Biochemist: The target is a short-chain dehydrogenase from leotiomyceta: MSIPSPIVLILGAGPNIGQSVARAFAAKGYRTALTSRKATEANNSANEIYIEADFTDPSSVVNAFSKVKSELGMPPSVVVYNAAGANLNPPDDPLALALSNFERSLTINATSAFVAAQQATLGFAKLPDTASRTFIYTGNILNTNFVIPPLMDLGVGKSAMSHVVQASAGAYGGKGFK

The starting minibinder is: SEEEELFKYIYKNLNSILSMSKVFLIHKNEDEVKIVREAEEEYSGIPEEKFEKIIKLIKKNPDKFIKILEEKLN

Structure prediction before any mutation:
Amino acid sequence: MSIPSPIVLILGAGPNIGQSVARAFAAKGYRTALTSRKATEANNSANEIYIEADFTDPSSVVNAFSKVKSELGMPPSVVVYNAAGANLNPPDDPLALALSNFERSLTINATSAFVAAQQATLGFAKLPDTASRTFIYTGNILNTNFVIPPLMDLGVGKSAMSHVVQASAGAYGGKGFK
Amino acid sequence: SEEEELFKYIYKNLNSILSMSKVFLIHKNEDEVKIVREAEEEYSGIPEEKFEKIIKLIKKNPDKFIKILEEKLN
């Protein structure tokens, strides 16, 4: 009995780095699911699907996982969360950032990323024992105790998800989740 | 100086530098992380060792990096 080709889900597949990541996984035999704000199903194939998503709304993440299951027949074994949002804040007054912009940034960088990790681990439990079970959050220098005041809101979200990922590594490592 | 040339490079390549990831895993398995990093390196044209030098320079002189952000992103 053959095992179906594994799936990578790339959340926040911009035309640049996200598509480069998708191509790299496809070269390793993965089927790919890519999200963007303007995706259409007209470009879908048996091995590559496109999903419309807006990560200012965390329910978009749940929908993306549902579409992978319905369109490709199984949960993703690799999930890459690549979406990010940021505001450029005054360096001498970063707390002038409007609350709505702070919340939007936090939703994209942390809340929706948390939902993605949650959905990934739920799907990992349903995969064959041989599957990679890997969740990847794309961070930057701001999640390493390095603070740049004009990018304060981006740094908050990146730091929050660094903590989530570290806690998850502790909790799920014994189950073979990656 | 070498630092001045590297800051000029940072200015020119700011979007790529901000996009490059330091990847986090639930479990220590580097195969999938390596795929992502190789894709980023291929797209950006910035080798990992040069990226590490850039990060060290930004940490050493954050005010100059902040000026670059203000000039580029306004």

Structural biologist: Every structure and binding effect here is computed, not measured.

Biochemist: What does p.Met20Pro + p.Phe24Arg do to the binder?

Structural biologist: It is predicted to be deleterious. No reliable pose emerges. Phe24 lay against target Asn143 and Val165, where a charge may fit badly, though the proline could also matter.

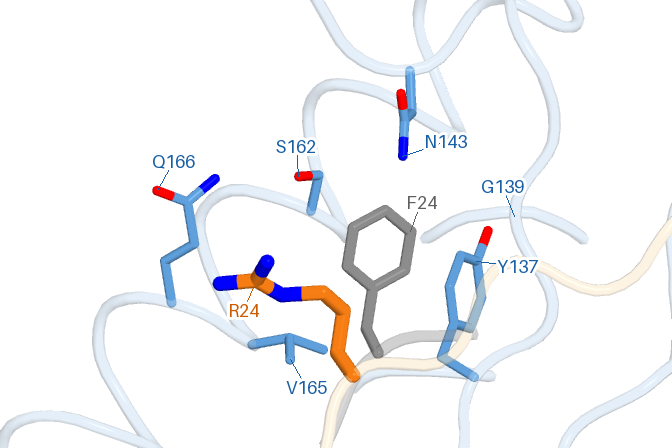
Mutation p.Phe24Arg, old side chain gray and new orange, with target residues including Asn143 and Val165 in blue. Dashes in these pictures mark polar contacts in a single prediction; some don't hold up in repeat predictions, and the text doesn't count them.

Biochemist: And p.Leu18Glu + p.Leu73Phe?

Structural biologist: That comes out behind the start in the prediction. Leu18 grazed target Asn140 and Leu151, and Leu73 met target Leu88. With no dependable new pose, the cause is unclear.

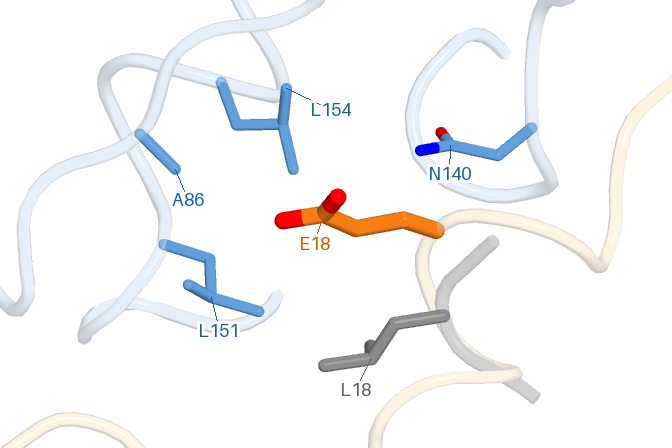
Mutation p.Leu18Glu near target Asn140 and Leu151.

Biochemist: What about p.Val23Leu + p.Leu25Val?

Structural biologist: A predicted gain, so this becomes the template, the design we build on. Both strand positions still touch target Ile136, and the longer Leu23 also reaches target Thr138, perhaps filling the space better.

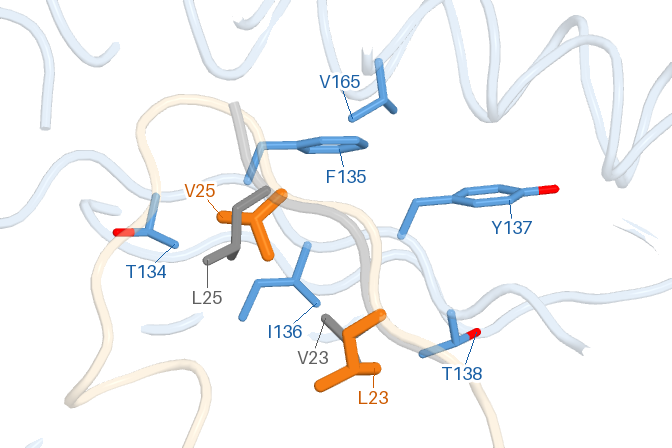
Mutations p.Val23Leu + p.Leu25Val beside target Ile136 and Thr138.

Biochemist: How does p.Ser21Gly + p.Lys28Pro fare?

Structural biologist: It is a better predicted binder, and both mutations stay. Gly21 gives up packing against target Thr138 and Pro28 only brushes target Thr134, but binder His27 gains a hydrogen bond to the backbone of target Arg133. The loops flanking the strand may settle more favorably.

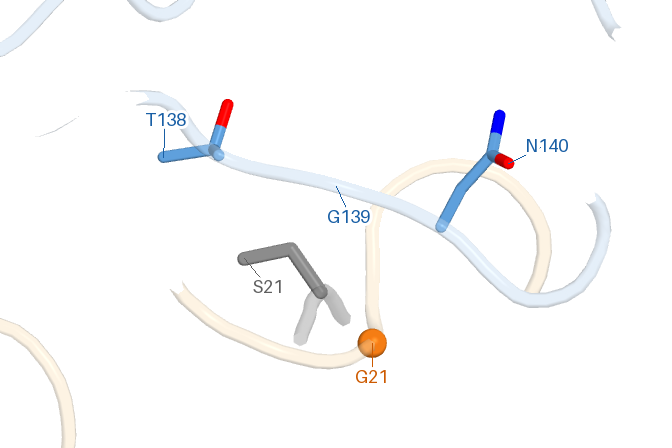
Mutation p.Ser21Gly near target Thr138, Gly139 and Asn140.

Biochemist: And p.Lys22Thr + p.Phe51Met?

Structural biologist: Predicted to be neutral, so the template stands. Thr22 keeps the backbone hydrogen bond with target Gly139, which needs no particular side chain. Position 51 loses target Ile141.

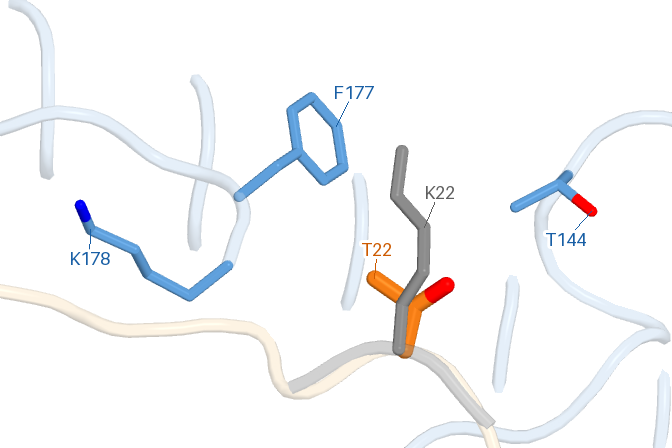
Mutation p.Lys22Thr with target Thr144, Phe177 and Lys178.

Biochemist: What happens with p.Glu32Ala + p.Ile55Val?

Structural biologist: It comes out about level in the prediction and is not kept. Ala32 loses glutamate's hydrogen bonds to target Tyr30, Ser132 and Thr134 but still meets target Phe25 and Val78, while Val55 retains target Ile141. Those bonds may add little overall.

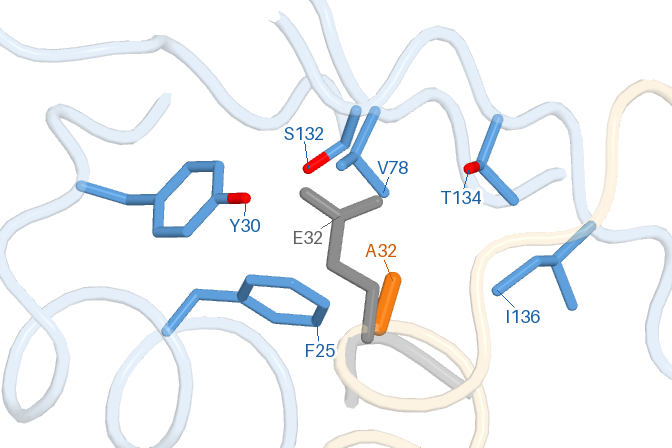
Mutation p.Glu32Ala among target Phe25, Tyr30, Ser132 and Thr134.

Biochemist: And p.Phe24Pro + p.Ile35His?

Structural biologist: A large predicted loss, without a credible pose. Phe24 shared a backbone hydrogen bond with target Tyr137, and proline lacks the amide hydrogen used in strand pairing. Histidine may also suit target Ala24 and Phe25 less than the nonpolar Ile35 did.

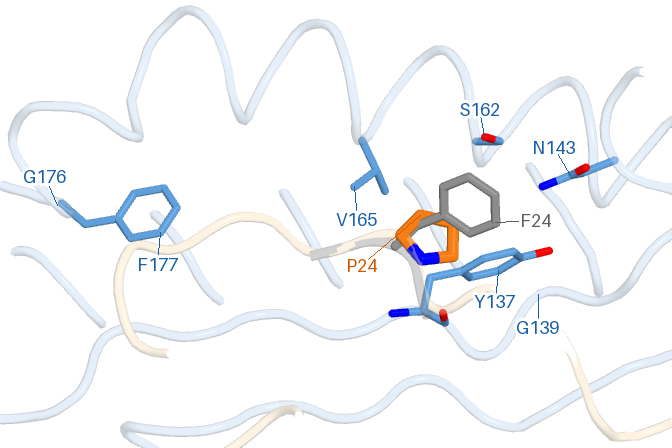
Mutation p.Phe24Pro beside target Tyr137 and Val165.

Biochemist: What of p.Arg37Asn + p.Glu42Asp?

Structural biologist: It is expected to be a much weaker binder, and its placement is uncertain. The contacts don't explain this: in the binder's second helix, Arg37 had no consistent partner and Glu42 only skimmed target Arg23.

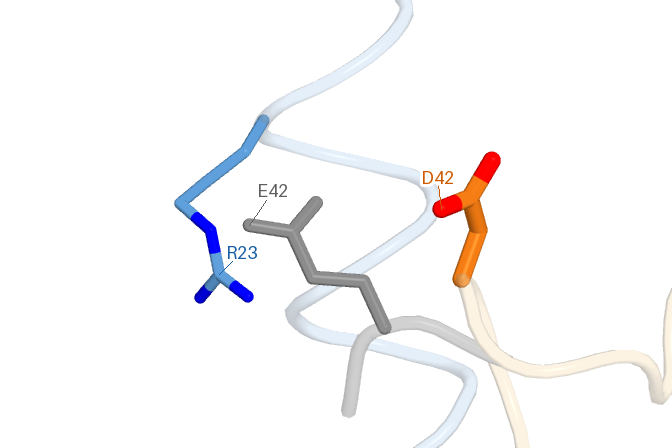
Mutation p.Glu42Asp near target Arg23.

Biochemist: How about p.Glu32Pro + p.Ile66Met?

Structural biologist: A poorer predicted binder. Pro32 keeps target Phe25 and Val78 without glutamate's hydrogen bonds, and Met66 trades target Pro91 for Ile148. Alanine shed the same bonds in a neutral trial, so proline straining the helix, or the methionine, seems likelier to blame.

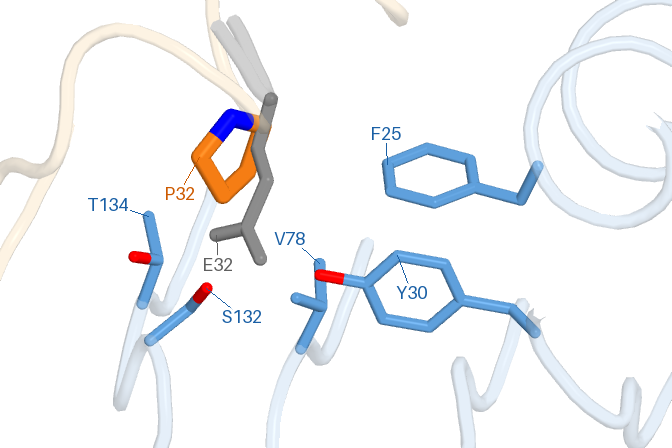
Mutation p.Glu32Pro among target Phe25, Tyr30 and Val78.

Biochemist: And p.Met20Ile + p.His27Arg?

Structural biologist: This comes out ahead in the prediction and becomes the template. Ile20 remains peripheral. Arg27 keeps the hydrogen bonds to target Arg133 and Thr134 and adds contact with target Tyr172, which may outweigh bringing two positive charges together.

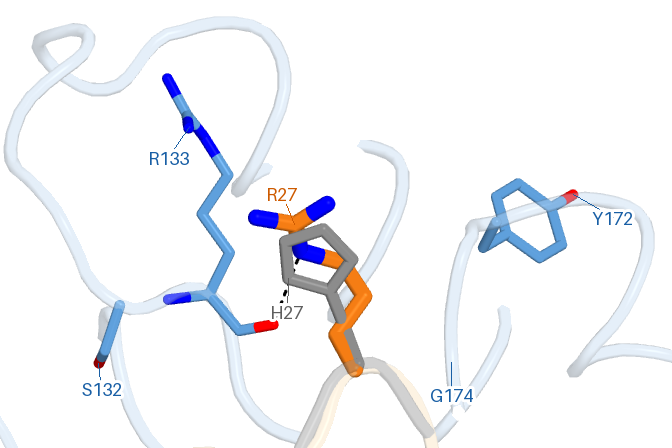
Mutation p.His27Arg beside target Arg133 and Tyr172.

Biochemist: What does p.Lys22Thr + p.Pro28Thr give?

Structural biologist: A predicted loss. Thr22 still bonds to target Gly139. Thr28 gains hydrogen bonds to target Arg133, but binder Arg27 loses its bond to target Thr134. Since p.Lys22Thr appeared in a neutral pair, losing proline's rigidity is the likelier cause.

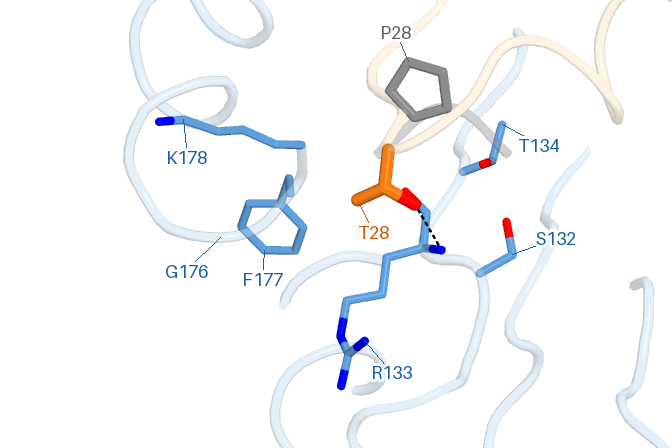
Mutation p.Pro28Thr near target Arg133 and Phe177, with the old binder overlaid on the new pose.

Biochemist: And p.Lys22Pro + p.Glu32Ile?

Structural biologist: It is a far better predicted binder and our new template. Pro22 keeps the bond to target Gly139 and adds packing against target Asn140, Asn143 and Thr144. Ile32 offers target Phe25 and Val78 a nonpolar partner in place of a charge. The binder strand also gains backbone bonds to target Lys175 and Phe177. Either mutation, or both, could be responsible.

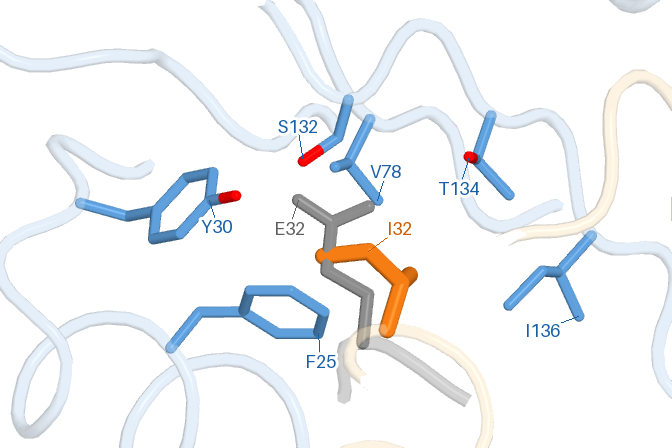
Mutation p.Glu32Ile among target Phe25, Val78 and Thr134.

Biochemist: How does p.Pro22Leu + p.Val36Lys do?

Structural biologist: It is predicted to be strongly deleterious. Leu22 loses target Asn143 and Thr144, and the strand's new backbone bonds vanish. Lys36 bonds to target Thr138 but leaves target Phe25 and sits among target Val21, Val80 and Ile136, probably a costly place for a charge.

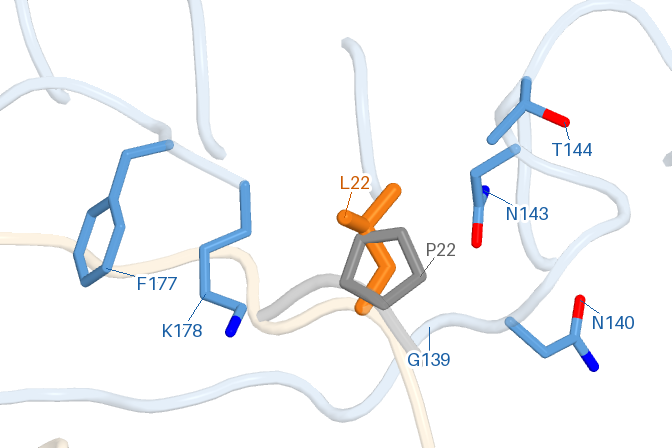
Mutation p.Pro22Leu near target Asn140, Asn143 and Thr144.

Biochemist: And p.Glu40Asn + p.Ile66Pro?

Structural biologist: That comes out far behind in the prediction. Asn40 scarcely reaches target Ile17, where glutamate rested. Pro66 loses target Ile148, hardly meets target Pro150, and may distort the binder's fourth helix.

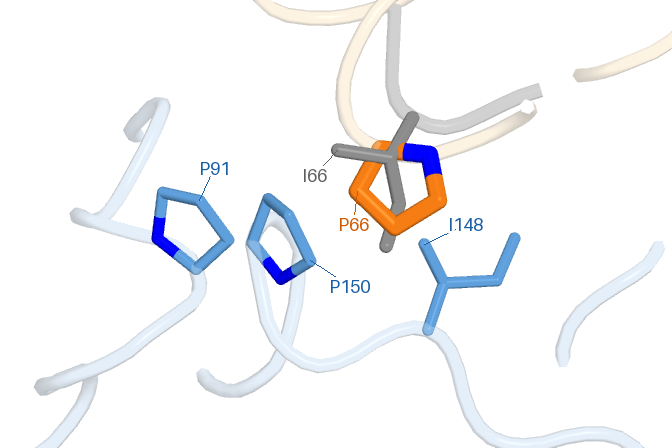
Mutation p.Ile66Pro near target Pro91, Ile148 and Pro150.

Biochemist: What about p.Ile26Asn + p.Leu73Ile?

Structural biologist: It is expected to be a weaker binder. Asn26 still pairs with target Phe135 but loses target Val165, Ser168 and Tyr172, suggesting this site prefers nonpolar bulk. Ile73 sits more snugly against target Leu88, apparently without compensating.

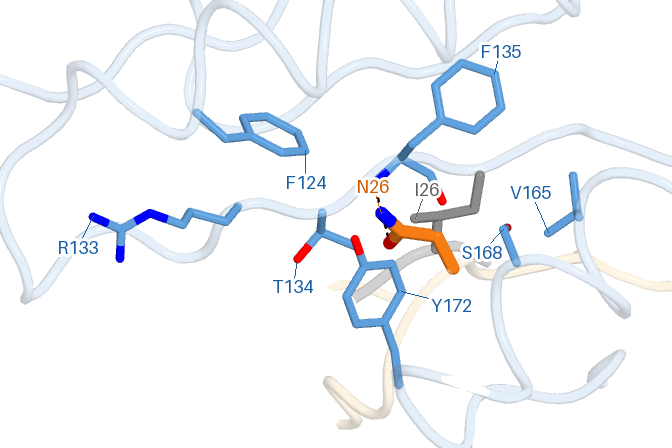
Mutation p.Ile26Asn with target Phe135, Val165, Ser168 and Tyr172.

Biochemist: And p.Ile58His + p.Ile66Phe?

Structural biologist: A much poorer predicted binder. His58 keeps target Phe146 but loses target Ile141, while Phe66 shifts from target Pro150 to Pro149. This largely nonpolar target loop may accommodate isoleucines better than rings.

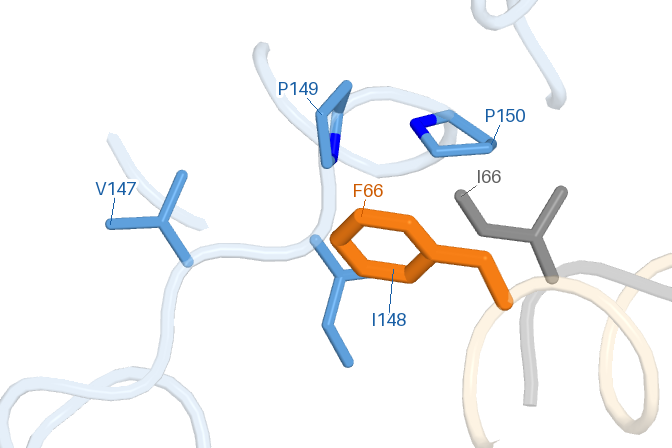
Mutation p.Ile66Phe beside target Ile148, Pro149 and Pro150.

Biochemist: What comes of p.Phe24Arg + p.Arg27Phe?

Structural biologist: The pair is predicted to be deleterious. Arg24 makes hydrogen bonds to target Asn143 and Ser162 but loses target Gly139 and Gly176. Phe27 lacks the backbone bond to target Tyr172, and the strand's bonds to target Lys175 and Phe177 go too. The new polar contacts seem not to repay those losses.

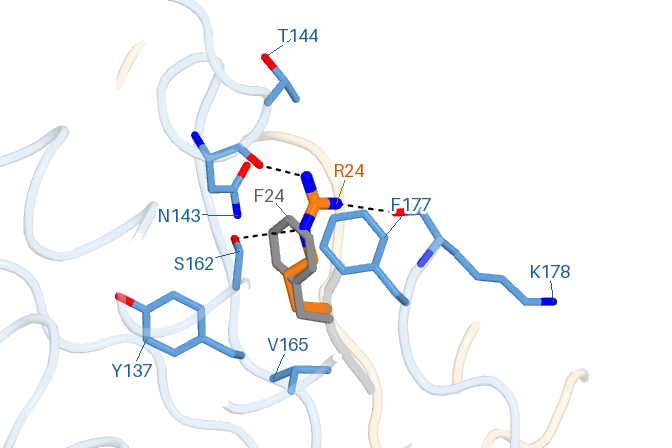
Mutation p.Phe24Arg among target Tyr137, Asn143 and Ser162.

Biochemist: And p.Val25Glu + p.Ile35Gln?

Structural biologist: The predicted loss is large. Val25 lay against target Ile136 and Phe177 and bonded to the backbone of target Lys175, whereas Glu25 makes only glancing contacts. Gln35 retains its neighbors, so the charge at 25 is the stronger suspect.

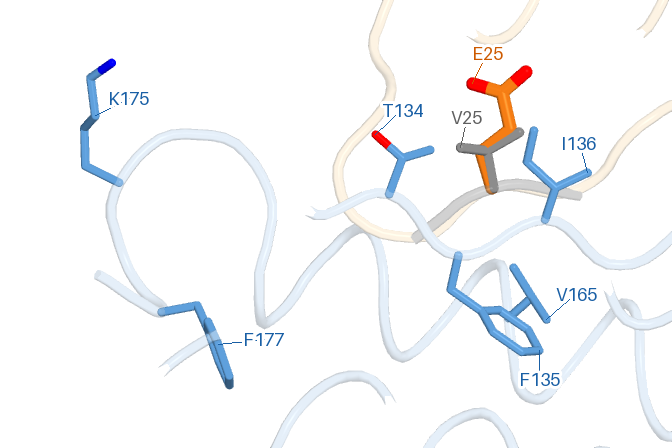
Mutation p.Val25Glu near target Ile136, Lys175 and Phe177.

Biochemist: Which design is best overall?

Structural biologist: The template carrying p.Met20Ile + p.Ser21Gly + p.Lys22Pro + p.Val23Leu + p.Leu25Val + p.His27Arg + p.Lys28Pro + p.Glu32Ile, a far better predicted binder than the start: SEEEELFKYIYKNLNSILSIGPLFVIRPNEDIVKIVREAEEEYSGIPEEKFEKIIKLIKKNPDKFIKILEEKLN

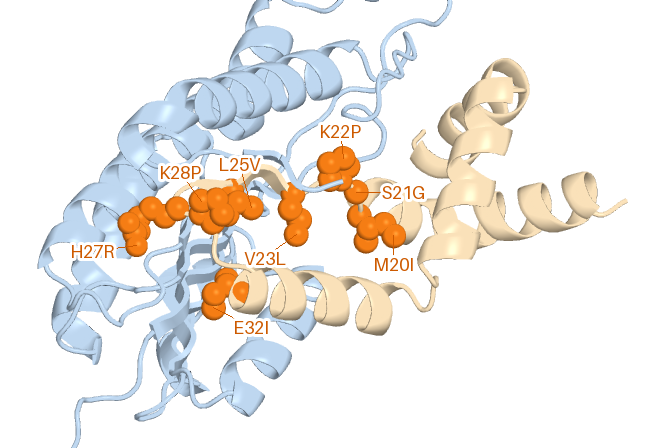
The final complex, target pale blue and binder pale orange, with side chains that differ from the start as orange spheres.

Biochemist: So what does this target want from a binder?

Structural biologist: The predictions favor a nonpolar strand, Leu23, Phe24, Val25 and Ile26, whose backbone pairs with target Phe135 and Tyr137 on one side and target Lys175 and Phe177 on the other. They favor flanking prolines at binder positions 22 and 28, with Arg27 reaching target Arg133 and Tyr172.

On the binder's helices, aliphatic side chains are preferred: Ile32, Ile35 and Val36 around target Phe25, and Ile58 and Ile66 along the target loop from Ile141 to Pro150.

Because mutations came in pairs, these individual preferences are inferences. The predictions disfavor charged or polar replacements at binder positions 24 to 26, 35 and 36, proline at 24, 32 or 66, and rings at 58 and 66 together. Extra hydrogen bonds do not appear to help when they cost nonpolar packing or strand pairing.